Target, deazaflavin-dependent nitroreductase: MAGVLRRDLLLTTRGRKSGLLRRAALAYVRDEDAYVLTASNAGADRHPVWYLNMLATPEVTLQVGAATFPATARPATEAESARLWPEVVAAMPSYAAYRTATTREIPLVLVTPTGRAS

Starting nanobody, numbered sequentially along its chain: EVQLVESGGGLVQPGGSLRLSCAASGRTDDFNVMAWYRQAPGKGRELVAGILSTGVTKYADSVKGRFTISRDNAKNTLYLQMNSLRPEDTAVYYCAATTIELTIFLPLNAEWFLYWGQGTLVTVSS

Structure prediction before any mutation:
């Protein structure tokens, strides 16, 4: 029976320019009731679109497996990032190499459910 | 309505080259990833190459160094340059696109792609 080394979810944000809903497929780790996302952009020097959208409108929707629920997103604090980055790298080792390949600080984002799954 | 139309398939000898095109129409501004998939007879559909809106590319190991994916955003056209073709490259090639923001570090699973073309046949044979 194979273990799951990485889990993914769909994040729905409101586009900060268009106002339209946008979806991103993201790997995550857990921190208590929060989902921890990594705002990497595959070597690009700019933040992913979903990160910018959630900064403008932190009310988001998560789909994890079959469950869909409302949530609120915020960047991790410096202390939270220091604590969480080892867990992110343990789950997704390629992110260690990615951090050293870019000059942009890569934010971690905490997404906490705010309502019932549907 | 979004449409993807592939062209450029045909019969080619081993070692030859083909260039596939995929013309996209409709609301194409929001495509985050476009990709080529292929399906050989009796087999499942597999990723050949993908290109993110950032310009980052991903290739199946079997085609690295031989195939090049590219996109012309002004023409809304996706390309696949296929060099050094082998008989095992024989397949129907599909253009695919999605508005879902994907990272290169997640597998580009077919389930993430919302739009698909009808396919173009490539046959590599003597």
């Amino acid at each position: 029976m194979a273990g799951v080394l990485r889990r993914d979810l769909l994040l729905t944000t409101r586009g900060r320019k268009s106002g339209l809903l946008r979806r991103a497929a993201l790997a995550y780790v857990r921190d208590e009731d929060a989902y921890v996302l990594t705002a990497s952009n595959a070597g690009a020097d700019r933040h992913p679109v979903w990160y910018l959208n959630m900064l403008a409108t932190p009310e988001v929707t998560l789909q994890v497996g079959a469950a869909t629920f409302p949530a609120t997103a915020r960047p991790a604090t410096e202390a939270e990032s220091a604590r969480l980055w080892p867990e992110v790298v343990a789950a997704m080792p390629s992110y260690a190499a990615y951090r050293t390949a870019t000059t942009r600080e890569i934010p971690l984002v905490l997404v906490t459910p705010t309502g019932r799954a549907s | 309505e979004v449409q993807l139309v592939e062209s450029g398939g045909g019969l080619v000898q081993p070692g030859g080259s083909l260039r596939l095109s995929c013309a996209a129409s409709g609301r194409t501004d929001d495509f985050n990833v476009m990709a080529w998939y292929r399906q050989a007879p009796g087999k499942g559909r597999e990723l050949v190459a993908g290109i993110l809106s950032t310009g980052v590319t991903k290739y199946a190991d079997s085609v690295k160094g031989r195939f090049t994916i590219s996109r012309d955003n002004a023409k809304n056209t996706l390309y696949l340059q296929m060099n050094s073709l082998r008989p095992e490259d024989t397949a129907v090639y599909y253009c695919a696109a999605t508005t879902i923001e994907l990272t290169i570090f997640l597998p580009l699973n077919a389930e993430w792609f919302l739009y698909w073309g009808q396919g173009t046949l490539v046959t590599v044979s003597s």

However plausible they look, all structures and binding effects here are computed predictions, not measurements.

## T103S

Is the T103S variant worth pursuing for binding? Yes, it is predicted to bind better than the starting design, and it becomes the parent, the design on which further swaps are made. In the binder's CDR3 loop, T103 only grazes target A25, whereas S103 forms a backbone-to-backbone hydrogen bond with it. Shedding threonine's methyl group may let the loop settle against this target strand.

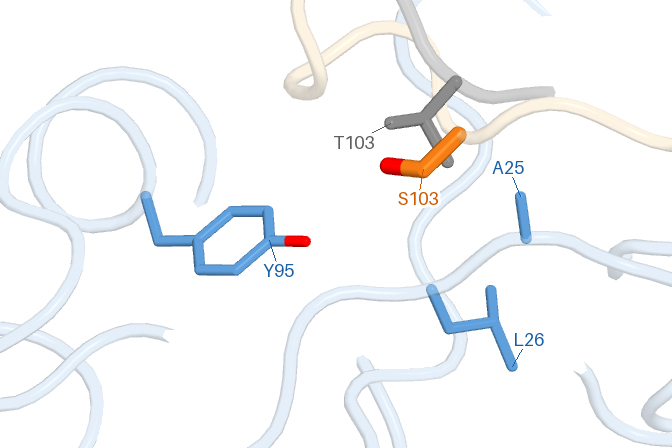
T103S beside target A25, L26 and Y95, with the old side chain gray, the new one orange and target residues blue. Here and below, any dashes link polar atoms that lie close in one sampled model; a bond that most other predictions lack is treated as absent in the text.

## L102E

In the model, does L102E tighten or loosen the complex? It loosens it greatly, so the parent stays. E102 lies against target A25, which leucine only brushed, but binder S103 loses its backbone bond to A25 and binder I104 leaves target A42. A charge beside a nonpolar alanine probably unsettles this stretch of CDR3.

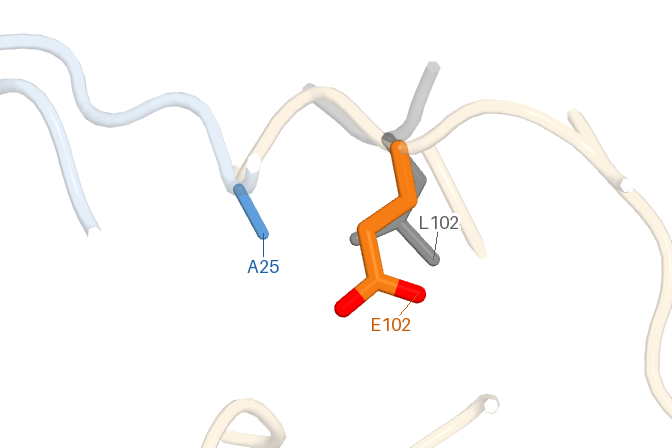
L102E beside target A25.

## F105Y

Does F105Y make this nanobody a better binder? No, predicted binding is about the same, and the parent keeps F105. Either ring rests on target helix residues S94, Y95 and Y98. Tyrosine gives up contact with target A42 while binder I104 reaches target Y98, so the added hydroxyl seems to bring no net benefit.

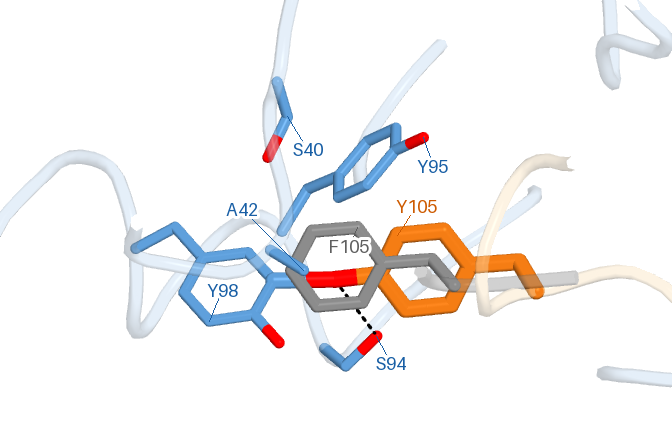
F105Y among target S40, A42, S94, Y95 and Y98.

## F105H

Would the F105H variant lose grip on the target? No, its modelled grip is about the same, and the parent stays. Histidine keeps target Y95 and Y98, trading A42 and S94 for a hydrogen bond to target S40. The site appears to accept aromatic rings of differing polarity.

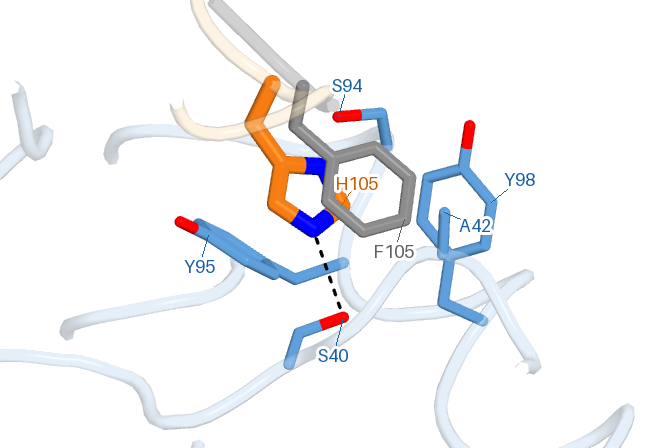
F105H among target S40, A42, S94, Y95 and Y98.

## I100K+L102F

Is I100K+L102F worth pursuing? No, it is predicted to bind far worse and is set aside. In the parent, I100 lies against target L10, R23, A24 and A25, and L102 skims A25. The variant cannot be placed reliably on the target, so there are no new contacts to explain the result. Lysine might be repelled by target R23, but the bulkier F102 could also be responsible.

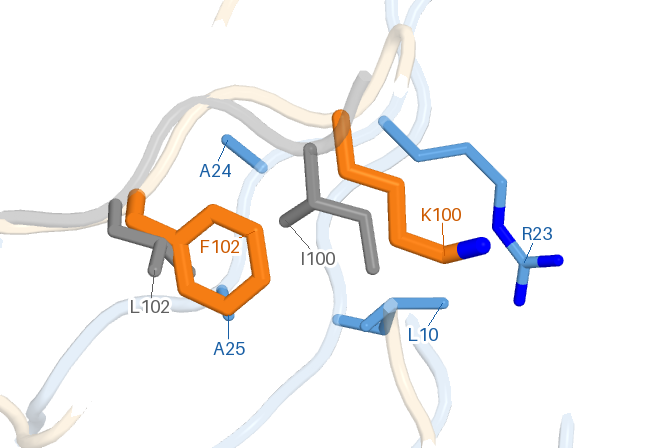
I100K+L102F with target L10, R23, A24 and A25.

## L52Y+N109K

Does L52Y+N109K tighten or loosen the modelled complex? It tightens it greatly, and this variant becomes the parent. N109 in CDR3 has no lasting target contact, whereas K109 forms a salt bridge with target D8. In CDR2, neither L52 nor Y52 touches the target steadily, though nearby T54 gains a hydrogen bond to the backbone of target A42. Binder W112 loses contact with target L10. The charge pair is an appealing explanation, but either swap may contribute.

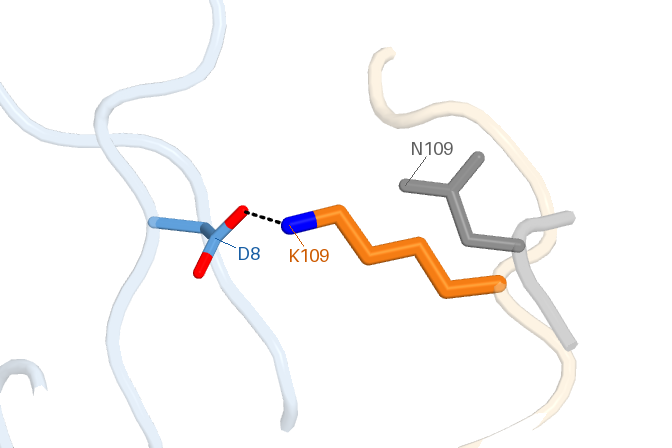
N109K beside target D8.

## L106Y+K109I

Does L106Y+K109I make a better binder? No, it is predicted to make a far worse one, and both swaps are dropped. I109 cannot form the salt bridge and merely grazes target R6 and D8. Y106 keeps leucine's contacts with target D8 and A27 but loses A25 and L26, as does binder S103. Both the missing charge and a ring too bulky for the site could matter.

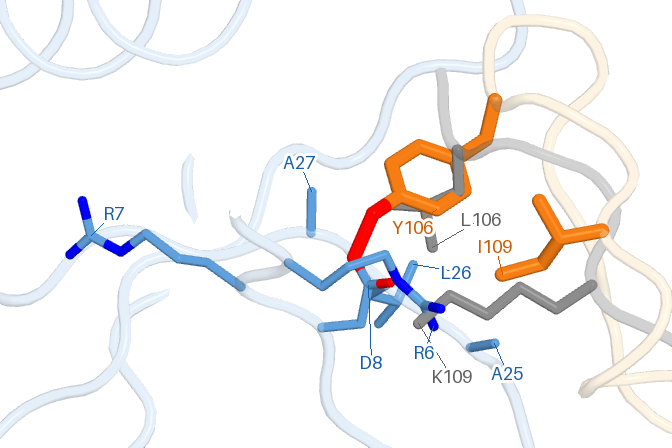
L106Y+K109I near target R6, R7, D8, A25, L26 and A27.

## I100H+I104V

Would I100H+I104V cost the binder its grip? No, the computed grip hardly changes, and the parent stays. H100 keeps target R23 but loses A24, while V104 keeps target A42 and adds Y98. These small shifts in CDR3 may offset each other, or each may matter little.

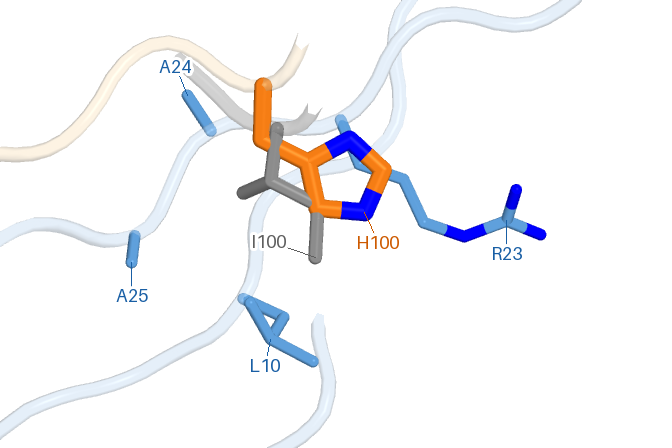
I100H near target L10, R23, A24 and A25.

## K109R

Is K109R worth pursuing? Not for binding, which is predicted to stay about the same, so K109 remains. Arginine preserves the salt bridge with target D8 but also brings its positive charge up against target R6. Binder E111 gains a salt bridge to R6, perhaps balancing that repulsion.

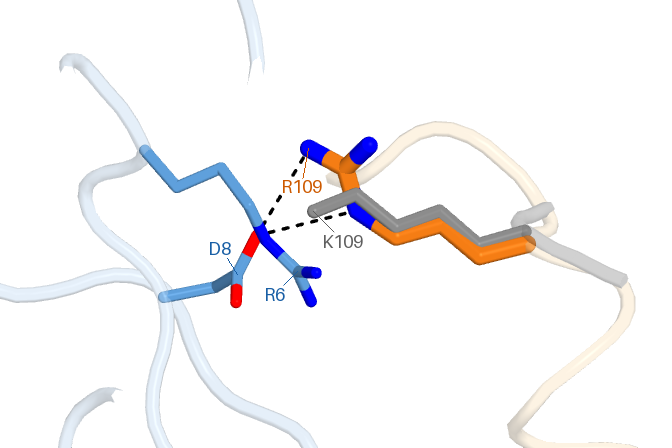
K109R beside target R6 and D8.

## I100Y+L102I

In the model, does I100Y+L102I tighten or loosen the complex? It tightens it, and the variant becomes the parent. Y100 keeps target R23 and exchanges A24 for L10, while I102 sits against target A25, which leucine only skimmed. Elsewhere, binder Y52, I104 and W112 pick up target A42, Y98 and L10 respectively, although binder S103 leaves target L26. Together the swaps seem to improve nonpolar fit across the interface.

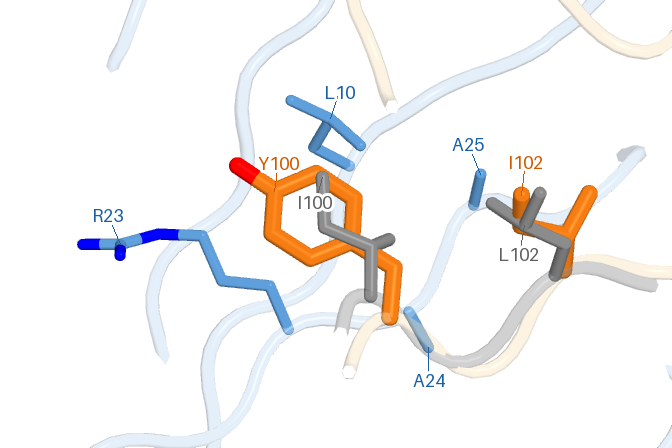
I100Y+L102I near target L10, R23, A24 and A25.

## I102W+W112K

Does I102W+W112K improve the binder? No, predicted binding is far worse, and the parent stays. W112 in CDR3 covers target D8, L10 and A25, whereas K112 finds no stable contact. W102 still meets target A25, and binder L106 gains target L5. Losing the broad ring at 112 is a likely cost, though extra bulk at 102 may add to it.

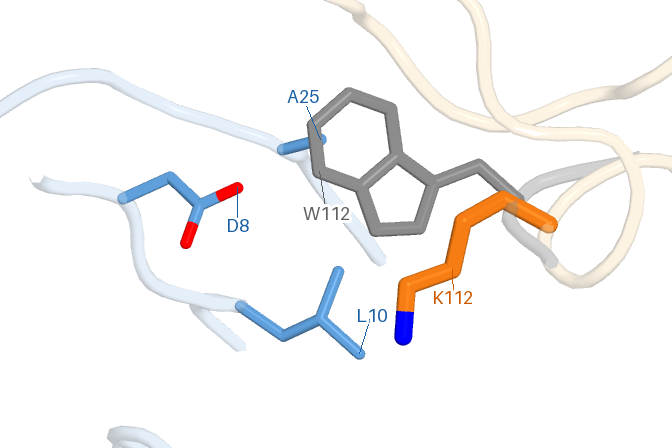
W112K near target D8, L10 and A25.

## F105M+L106Y

Would the F105M+L106Y variant lose grip? Yes, its grip is expected to loosen sharply, so it is not kept. M105 retains the target helix contacts and adds A27 and M92. Y106 leaves target A25 and L26 for L5 and R7, hydrogen bonding to the R7 backbone. Binder T54 loses its hydrogen bond to target A42, and binder W112 loses target L10. The new contacts apparently cannot make up for disturbing the old ones.

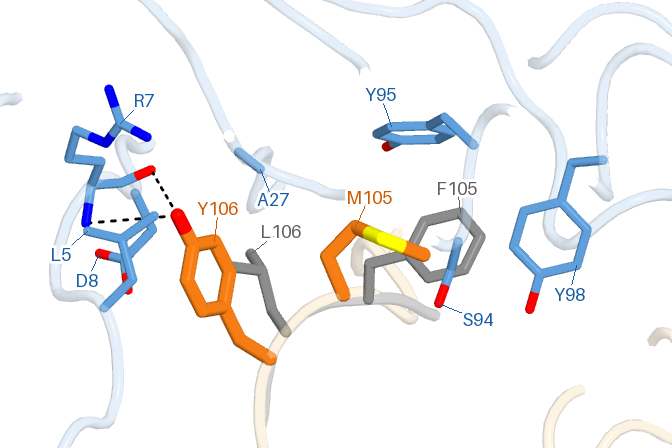
F105M+L106Y among target L5, R7, D8, A27, S94, Y95 and Y98.

## Y100E+E101D

Is Y100E+E101D worth pursuing for binding? No, it binds far worse in the model, and the parent stays. E100 gains a salt bridge with target R23 but loses L10. D101 keeps the backbone pairing with target R23 and A25, yet loses contact with P48, V49 and W50, including the hydrogen bonds to the V49 and W50 backbone. Aspartate is probably too short to reach them, though the swap at 100 may share the blame.

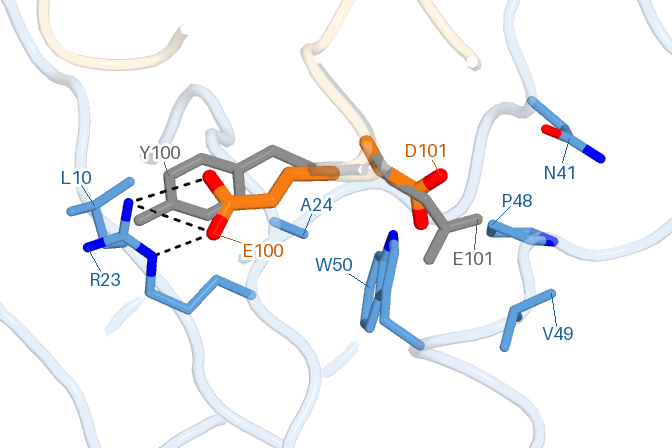
Y100E+E101D near target L10, R23, A24, P48, V49 and W50.

## I102L+W112D

Does I102L+W112D tighten or loosen the computed complex? It loosens it greatly, and neither swap is kept. L102 only brushes target A25, and binder I104 slips off target Y98. D112 loses tryptophan's contacts with target D8 and L10 and scarcely reaches A25. A small acid seems a poor cover for a largely nonpolar patch that borders an acidic residue.

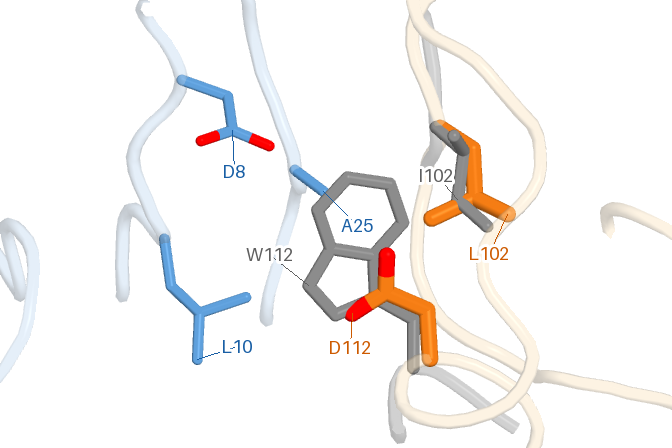
I102L+W112D near target D8, L10 and A25.

## Y52I+I102F

Does Y52I+I102F make a better binder? No, the prediction is a worse one, so the parent stays. I52 still touches target A42 and F102 still touches target A25. Binder S103 even gains contact with target L26 and a hydrogen bond to the A27 backbone, so the contacts do not explain the decline.

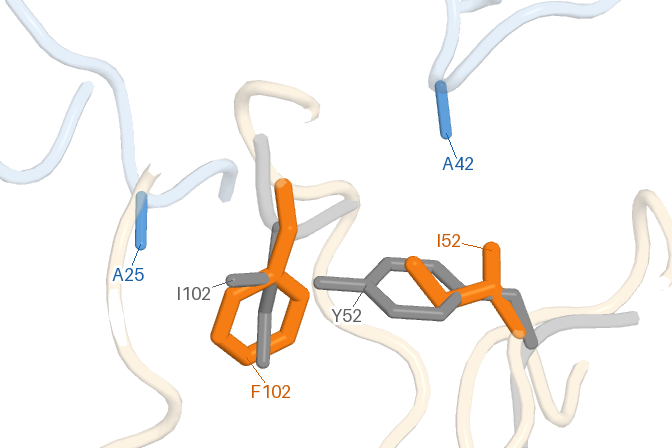
Y52I+I102F beside target A25 and A42.

## What the predictions favor

The best design overall carries L52Y+I100Y+L102I+T103S+N109K. It has a confidently modelled interface and is predicted to bind far better than the starting nanobody.

Its sequence: EVQLVESGGGLVQPGGSLRLSCAASGRTDDFNVMAWYRQAPGKGRELVAGIYSTGVTKYADSVKGRFTISRDNAKNTLYLQMNSLRPEDTAVYYCAATTYEISIFLPLKAEWFLYWGQGTLVTVSS

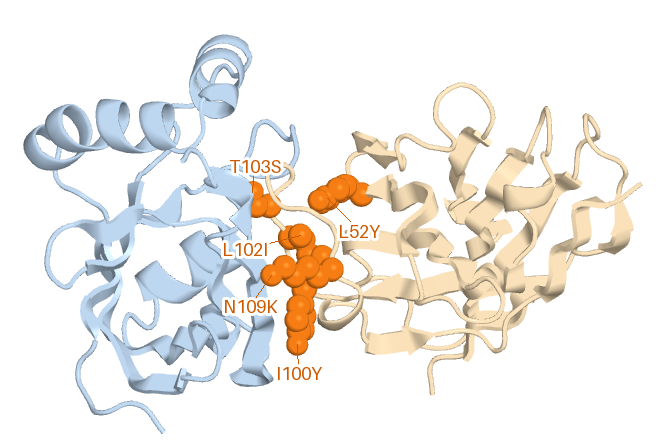
The final complex, with the target pale blue, the binder pale orange and side chains that differ from the start as orange spheres.

The predictions favor a CDR3 that pairs its backbone with target R23 and A25 through binder E101 and a small serine at 103, while the E101 side chain reaches the backbone of target V49 and W50. Around this core they favor nonpolar packing from binder Y100, I102, L106 and W112 on the target strands. Binder position 105 accepts phenylalanine, tyrosine or histidine against target Y95 and Y98, and position 109 takes lysine or arginine opposite target D8. Binder Y52, T54 and I104 meet the target loop at A42.

The clearest thing to avoid in the binder is glutamate at 102. On the less certain evidence of paired swaps, the predictions also disfavor a charge at 100 or 112, a shorter acid at 101, large rings at 102 or 106, and loss of the positive charge at 109.